Biochemist: Which surface of the target, a bacterial D-aminoacyl-tRNA deacylase, does this minibinder cover?

Target: MRVLLQRVRTASVEAGGEQVAKIGPGLLLLVGFGEADRGDWQSKIDRAAEKLVNLRVFANDRGRLDHSVVDIHGDILAVPQFTLYGKSHKGRRPDFTDAMDPAVASPAFDAFRTALESALGKTVPAGVFGAEMQVTLVNDGPLTLQFEF

Starting binder: GRDTVRAGRDPAEPLSRANLDVPVLVITLWRDGDEYAMDTIEARREGDAIVQKMKLDQRFPTREALLARAEAAAERFRARHPAGATIIISVR

Predicted complex (target, then binder):
């Protein structure tokens, strides 16, 4: 499971020409599941949600990164992103770097969103799984981090 | 299992603050079964901020349709930034 985290002043998602999600200060998460996650993605989403919600990437009164998204009363926007996993080869063995089958990845993404909502204590707006999306953001910092679960 | 906070592949790595002397477009191309797919990520400096615009999970039935759309995206981006633009193409 891979997550690209961006600290944002604002972020929004459009799908089908309509805005489907928007946040103010908080975190934009691009989320991908790999074929290797098929057996254990349920445990990975719980660990990922707990870690990301408690991640201290917001400045305190002294300008040190000491606050979580919860501490600042910030938001999380979750976007499904398959390009965090690439297929490098056709035709020999299952490549553990391959993206998860959409039929399993869609419910895994929905469950991850629910885990984030439970950890954050508020609604987590999301992108649309399998749709063409436009994501617009103002990066805060910038700060961009990658995680592998 | 281990959680890693390691810097994995960052698809936004070409968009690091040090690399925004001009606006940047990153085009990522891949094949997913019988479909061809593209992401486009634009980044520019706007005052003290970095503004990004991403078009994710664009799907095409043919390689020719994908490449034509990628070329059109690059041409439109250059036209919007006549003072200079960087275009990065990644094939996966």
């Amino acid at each position: 499971m891979r997550v690209l985290l961006q600290r944002v002043r604002t972020a929004s998602v459009e799908a089908g020409g309509e805005q489907v999600a928007k946040i103010g200060p908080g975190l934009l998460l691009l989320v991908g599941f790999g074929e290797a996650d098929r057996g254990d993605w349920q445990s990975k989403i719980d660990r990922a949600a707990e870690k990301l919600v408690n991640l201290r990437v917001f400045a305190n009164d002294r300008g040190r990164l000491d606050h979580s998204v919860v501490d600042i009363h910030g938001d999380i926007l979750a976007v499904p992103q398959f390009t965090l996993y690439g297929k490098s080869h056709k035709g020999r063995r299952p490549d553990f770097t391959d993206a998860m089958d959409p039929a399993v990845a869609s419910p895994a993404f929905d469950a991850f969103r629910t885990a984030l909502e439970s950890a954050l204590g508020k609604t987590v707006p999301a992108g649309v799984f399998g749709a063409e999306m436009q994501v617009t953001l103002v990066n805060d910092g910038p700060l961009t981090l990658q995680f592998e679960f | 299992g281990r959680d890693t906070v390691r810097a994995g592949r960052d698809p936004a790595e070409p968009l690091s603050r040090a690399n925004l002397d001009v606006p940047v477009l990153v085009i990522t191309l891949w094949r997913d079964g019988d479909e061809y797919a593209m992401d486009t990520i634009e980044a520019r400096r706007e005052g003290d901020a970095i503004v990004q615009k991403m078009k994710l999970d664009q799907r095409f039935p043919t390689r020719e349709a994908l490449l034509a759309r990628a070329e059109a995206a690059a041409e439109r981006f250059r036209a919007r930034h006549p003072a200079g633009a960087t275009i990065i193409i990644s094939v996966r």

Structural biologist: Mainly an exposed strand edge, target M133 to N139, which pairs with the binder's third strand, and the neighboring patch around target Q81 and T83. All structures here are models, so every effect on binding is a prediction rather than a measurement.

Biochemist: What does P14V/D57G/R92Q do?

Structural biologist: Predicted affinity is much higher, and this mutant becomes the parent sequence. Terminal Q92 keeps arginine's hydrogen bond to the target T83 backbone and adds packing there. Loop residue 57 only grazes target E132, but removing aspartate may relieve repulsion. Helix position 14 makes no steady contact either way. The binder also shifts, so credit is hard to assign.

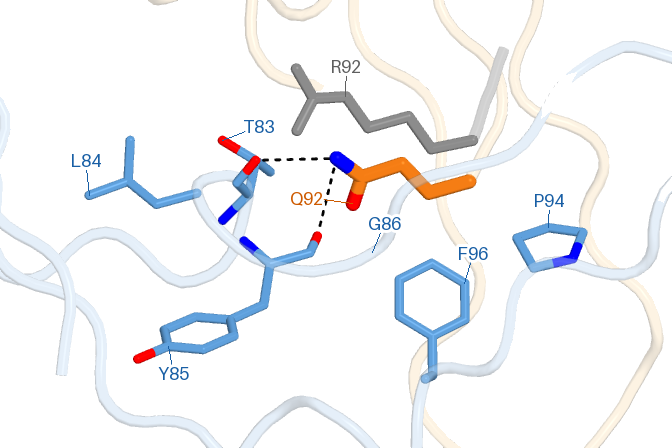
Binder R92Q near target T83, Y85 and G86, with the old side chain gray, the new one orange and target residues blue. The close-ups each come from a single predicted structure, whose polar contacts are dashed; the text counts only contacts that most of the models share.

Biochemist: And E13M/L56K/R59K?

Structural biologist: A large predicted loss. On the third strand, L56 packs against target M133 and V135; lysine instead meets target V79 and hydrogen-bonds to target Q81, which loses its bond to binder D39. Placing a charge in this greasy site probably outweighs the new packing of helix residue M13 on target L4 and T144. Position 59 stays out of contact.

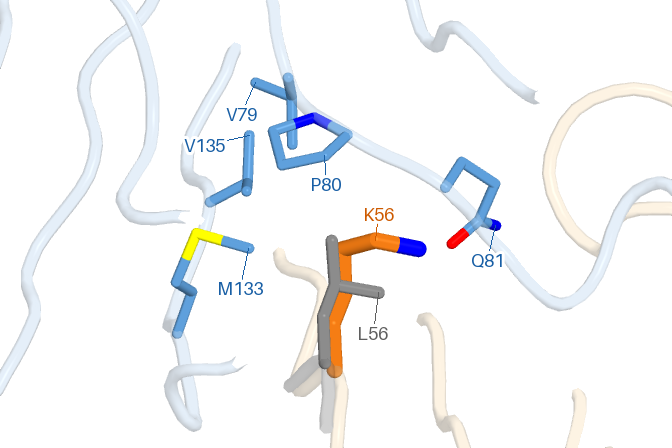
Binder L56K among target V79, Q81, M133 and V135.

Biochemist: How does D10H/A37V/I50V fare?

Structural biologist: Predicted binding is improved, making this the new parent sequence. Loop residue D10 has no steady partner, whereas histidine hydrogen-bonds to target Q81 and packs against target T83 and L84, a plausible source of the gain. On the strands, V37 brushes target F82, and V50 retains isoleucine's contacts with target N139 and P142.

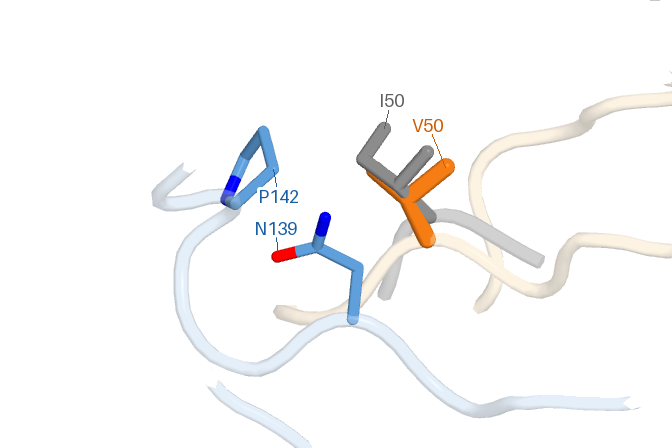
Binder I50V beside target N139 and P142.

Biochemist: What about L56K/G57H?

Structural biologist: It is predicted to bind far more weakly, with no reliable placement from which to read contacts. The parent's L56 rests on target Q81, and G57 skims target E132. Both mutants carrying K56 fare badly, which implicates lysine without clearing histidine.

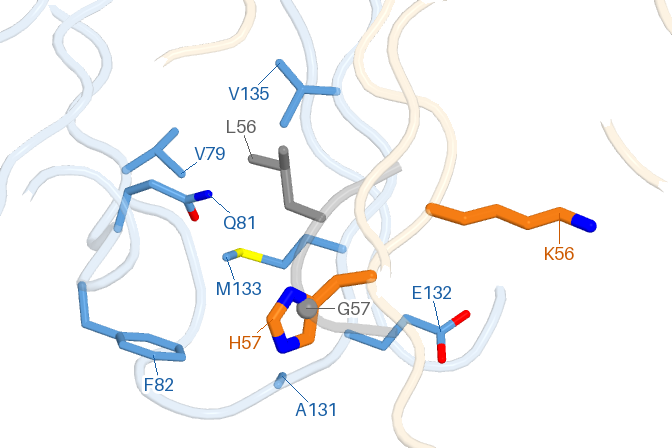
Binder L56K/G57H, overlaid on the parent's pose, near target Q81, E132 and M133.

Biochemist: What happens with R31F/V50I/Q58N?

Structural biologist: Predicted affinity is much lower. First-strand R31 lies against target R93 despite their like charges, and phenylalanine loses that contact. I50 still pairs with target N139, and fourth-strand N58 still touches target E132. Such small differences leave the size of the drop unexplained.

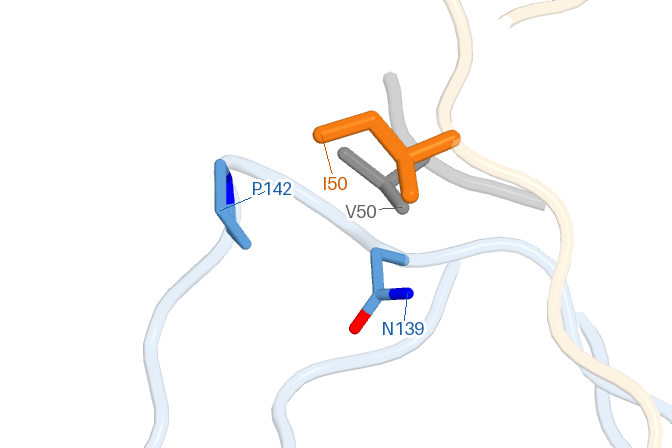
Binder V50I next to target N139 and P142.

Biochemist: And A7R/G8N/R59M?

Structural biologist: Predicted binding is essentially unchanged, so the parent sequence stays. Loop positions 7 and 8 give up only glancing contact with target S88. Fourth-strand M59 sits more closely on target F82 than arginine does, with no net benefit.

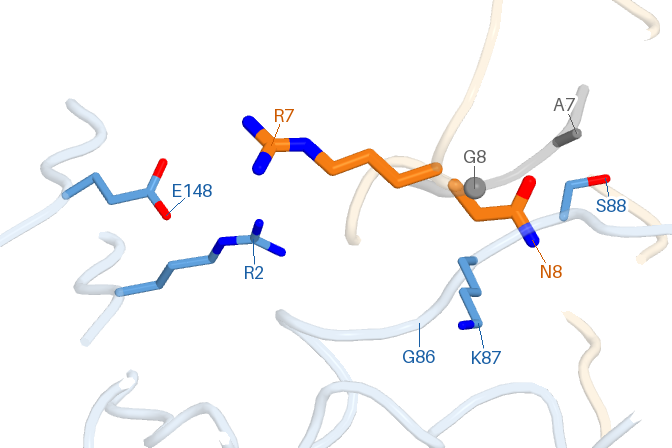
Binder A7R/G8N near target G86, K87 and S88.

Biochemist: What comes of R45S/D48G/Q52L?

Structural biologist: A large predicted loss, and the models settle on no dependable pose. In the parent, loop residue D48 forms a salt bridge with target R9, and third-strand Q52 hydrogen-bonds to target Q6 and N139. Glycine and leucine cannot supply those side-chain bonds, which probably matter more than R45's light touch on target P142.

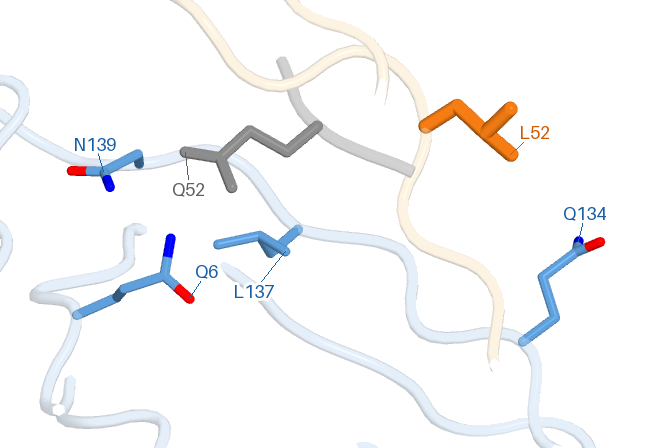
Binder Q52L, overlaid on the parent's pose, near target Q6, L137 and N139.

Biochemist: How about A12Y/E13A/R59Q?

Structural biologist: Predicted binding is reduced. In the first helix, tyrosine keeps alanine's contact with target L4 and reaches target L84 and Q81. Binder H10 loses its hold on that glutamine, so the ring may displace a useful partner. Positions 13 and 59 lose only faint contacts.

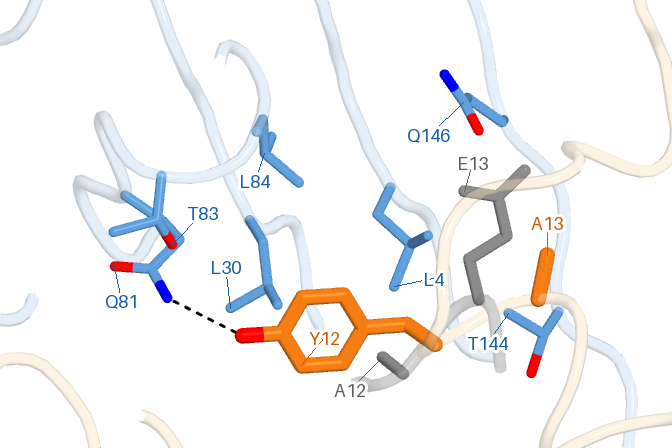
Binder A12Y/E13A near target L4, Q81, L84 and Q146.

Biochemist: And A7K/M54T?

Structural biologist: This mutant is predicted to bind much more weakly. Third-strand M54 packs on target V135 and L137; threonine keeps the backbone pairing but no longer reaches the leucine. The binder shifts, and its H10 leaves target Q81. Since position 7 is peripheral and accepts arginine in another mutant, the short, polar threonine is the likelier cause.

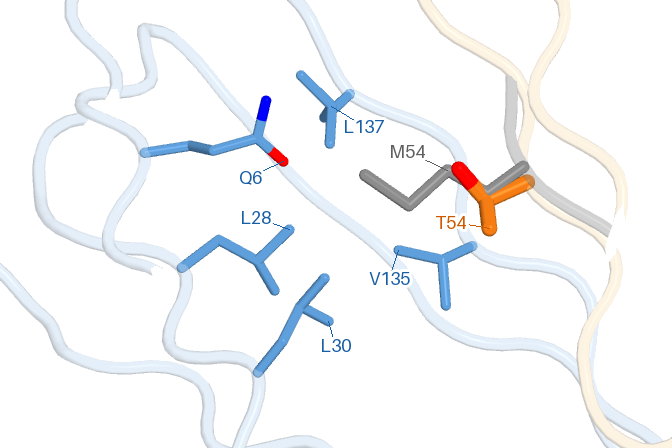
Binder M54T beside target V135 and L137.

Biochemist: What does S16D/V51I/M54W give?

Structural biologist: Lower predicted affinity. Tryptophan packs on target L4 and L30 instead of V135 and L137, and its bulk may drive the shift that pulls binder H10 off target Q81. Helix residue D16 adds hydrogen bonds to target T144, where serine only packs, without rescuing the mutant. Position 51 remains marginal.

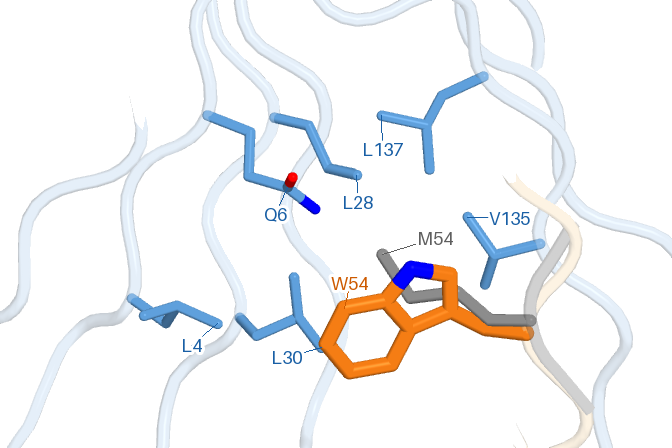
Binder M54W among target L4, L30, V135 and L137.

Biochemist: What about H10D/V50I/Q92R?

Structural biologist: Predicted binding is reduced by these reversions. D10 trades histidine's contacts around target Q81 for a salt bridge with target R2. R92 leaves target P94 for Y85 and T97, while I50 preserves valine's contacts. The new polar bonds apparently do not repay losing histidine, though the mutations are not separated.

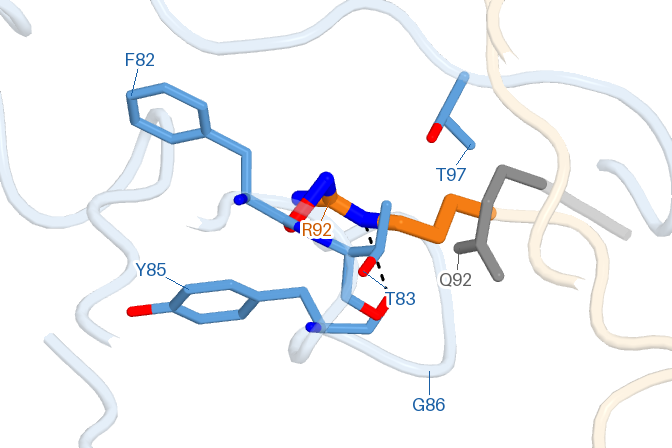
Binder Q92R near target Y85 and T97, with the parent overlaid on the new pose.

Biochemist: And E13T/R31K/G57Y?

Structural biologist: A predicted loss. Where glycine has almost no contact, tyrosine packs on target F82, A131 and M133 and hydrogen-bonds to the backbone of target P80 through F82. Yet binder H10 loses its bond to target Q81, and K31 leaves target R93; T13 changes little. Filling this space may disturb neighboring contacts.

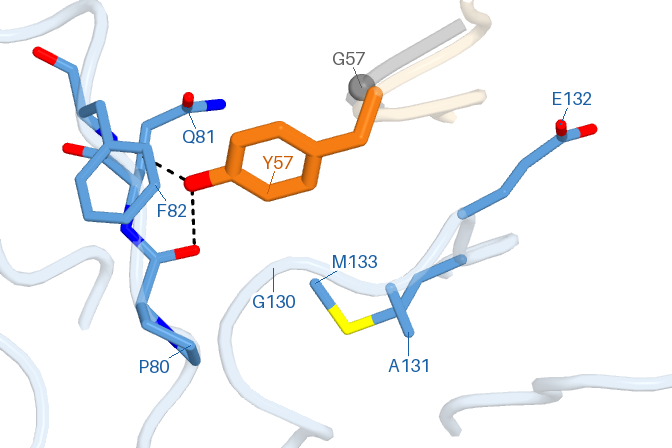
Binder G57Y near target P80, Q81, F82 and M133.

Biochemist: How does G8S/L56F/Q58I compare?

Structural biologist: It is predicted to bind more weakly. Phenylalanine extends leucine's packing to target L30 and V135, but the bond between binder H10 and target Q81 disappears, perhaps through crowding. I58 still touches target E132, and S8 has no steady partner.

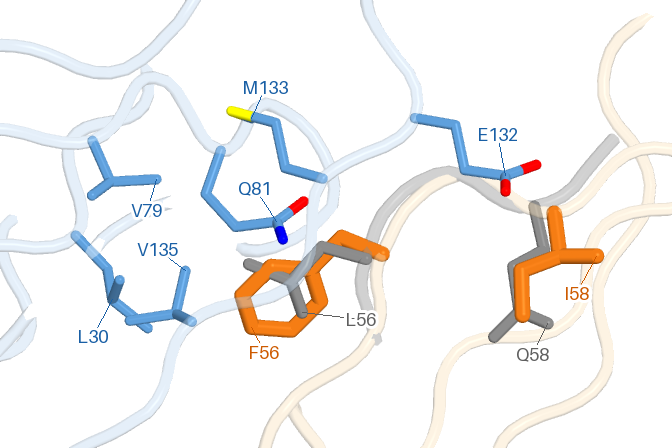
Binder L56F/Q58I near target L30, Q81, E132 and V135.

Biochemist: And V50L/V51T/Q92R?

Structural biologist: Predicted affinity is lower. L50 adds packing on target N139, T51 remains barely involved, and R92 swaps target P94 for the T83 backbone. Binder H10 and A12 lose target Q81 and L4, respectively. Each mutant that enlarges V50 falls behind, suggesting a preference for valine, although other mutations always accompany the change.

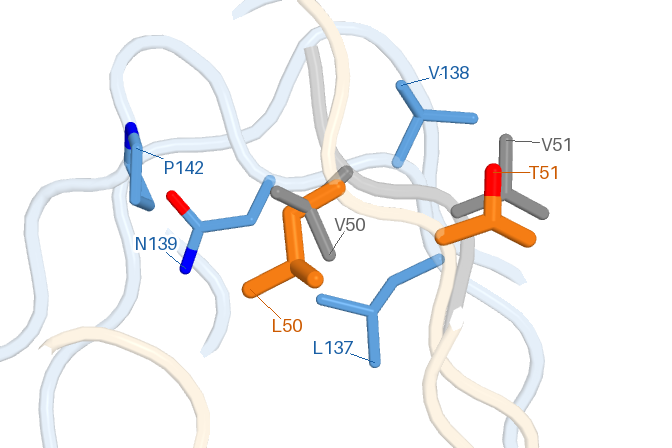
Binder V50L/V51T beside target L137, V138, N139 and P142.

Biochemist: What does W30V/V51E do?

Structural biologist: It brings a predicted gain and becomes the parent sequence. First-strand V30 keeps tryptophan's contacts with target T83 and G86 but releases target F96. E51, like valine, only skims target L137 and V138. Binder V37 now packs on target F82, D48 gains a backbone bond to target G141, and R31's like-charge encounter with target R93 disappears. The smaller side chain may let the binder seat better.

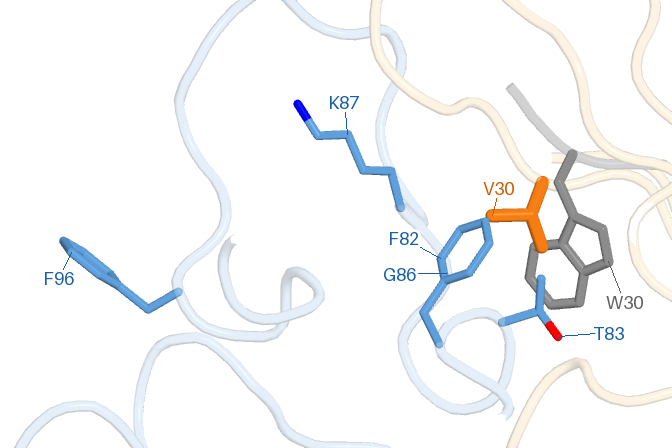
Binder W30V near target T83, G86 and F96.

Biochemist: What about R2K/R6N/R59L?

Structural biologist: Predicted binding is reduced. Loop positions 2 and 6 have no steady partners before or after, and position 59 loses only a brush with target F82. The contacts offer no clear explanation.

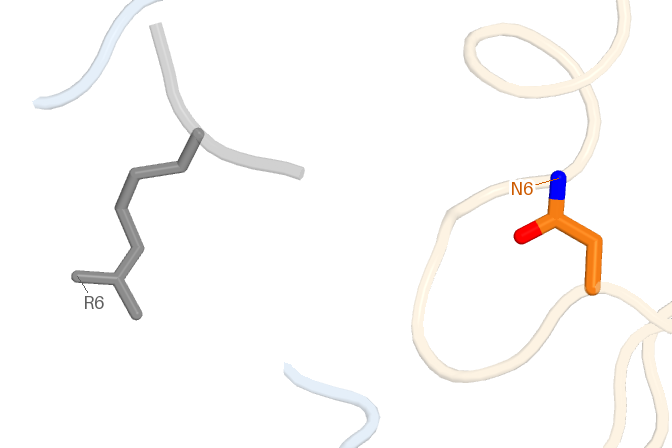
Binder R6N, with the parent overlaid on the new pose and no target residue close enough to draw.

Biochemist: And R45Q/D48Q/K55M?

Structural biologist: Predicted affinity is lower. Neutral Q48 loses aspartate's salt bridge to target R9 and backbone bond to target G141, while second-strand position 45 loses a faint contact. M55 packs better than lysine on target Q134, but the binder shifts, breaking the bonds from its H10 to target Q81 and its Q52 to target N139. Losing the charge at 48 is a plausible trigger.

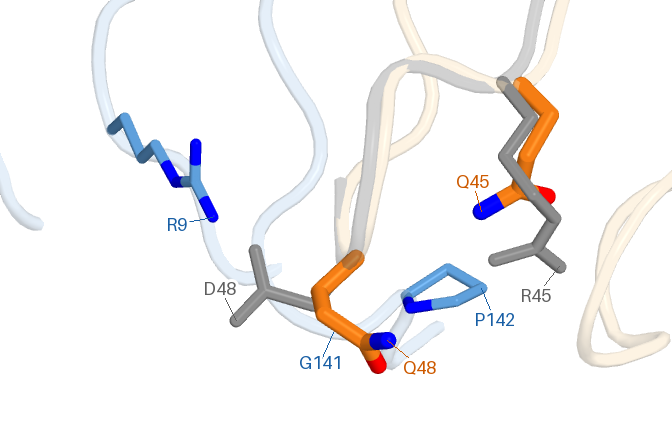
Binder R45Q/D48Q near target R9, G141 and P142.

Biochemist: Which design comes out best overall?

Structural biologist: The one carrying D10H/P14V/W30V/A37V/I50V/V51E/D57G/R92Q. It is predicted to bind much more tightly than the start, with a confidently modeled interface.

Final binder: GRDTVRAGRHPAEVLSRANLDVPVLVITLVRDGDEYVMDTIEARREGDAVEQKMKLGQRFPTREALLARAEAAAERFRARHPAGATIIISVQ

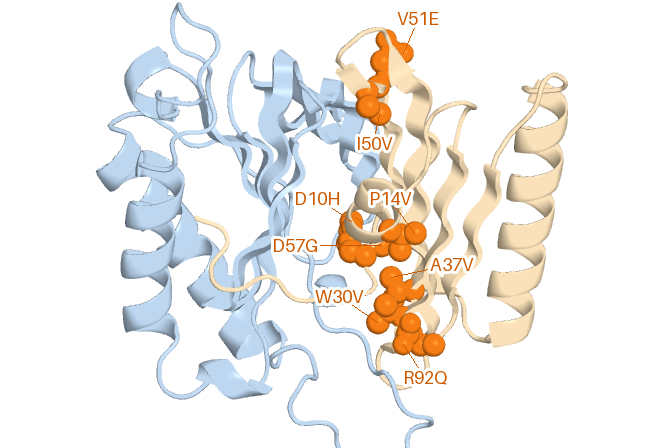
The whole final complex, with the target pale blue, the binder pale orange and side chains that differ from the start as orange spheres.

Biochemist: So what does this target want from a binder?

Structural biologist: The predictions favor a strand whose backbone pairs with target M133 to N139, through binder positions 50, 52, 54 and 56. They favor compact valine at 50, glutamine at 52 to bond with target Q6 and N139, flexible, hydrophobic methionine at 54, and leucine at 56. Acidic D48 complements target R9. Beside that strand, binder H10 and D39 hydrogen-bond to target Q81, while valines at 30 and 37 cover target T83 and F82.

They disfavor lysine at 56, threonine at 54, removing the charge at 48, and bulky rings at 12, 54, 56 or 57. Added contacts repeatedly accompany a predicted loss when binder H10 loses its bond to target Q81. Because every mutant combines several mutations, these preferences remain inferences.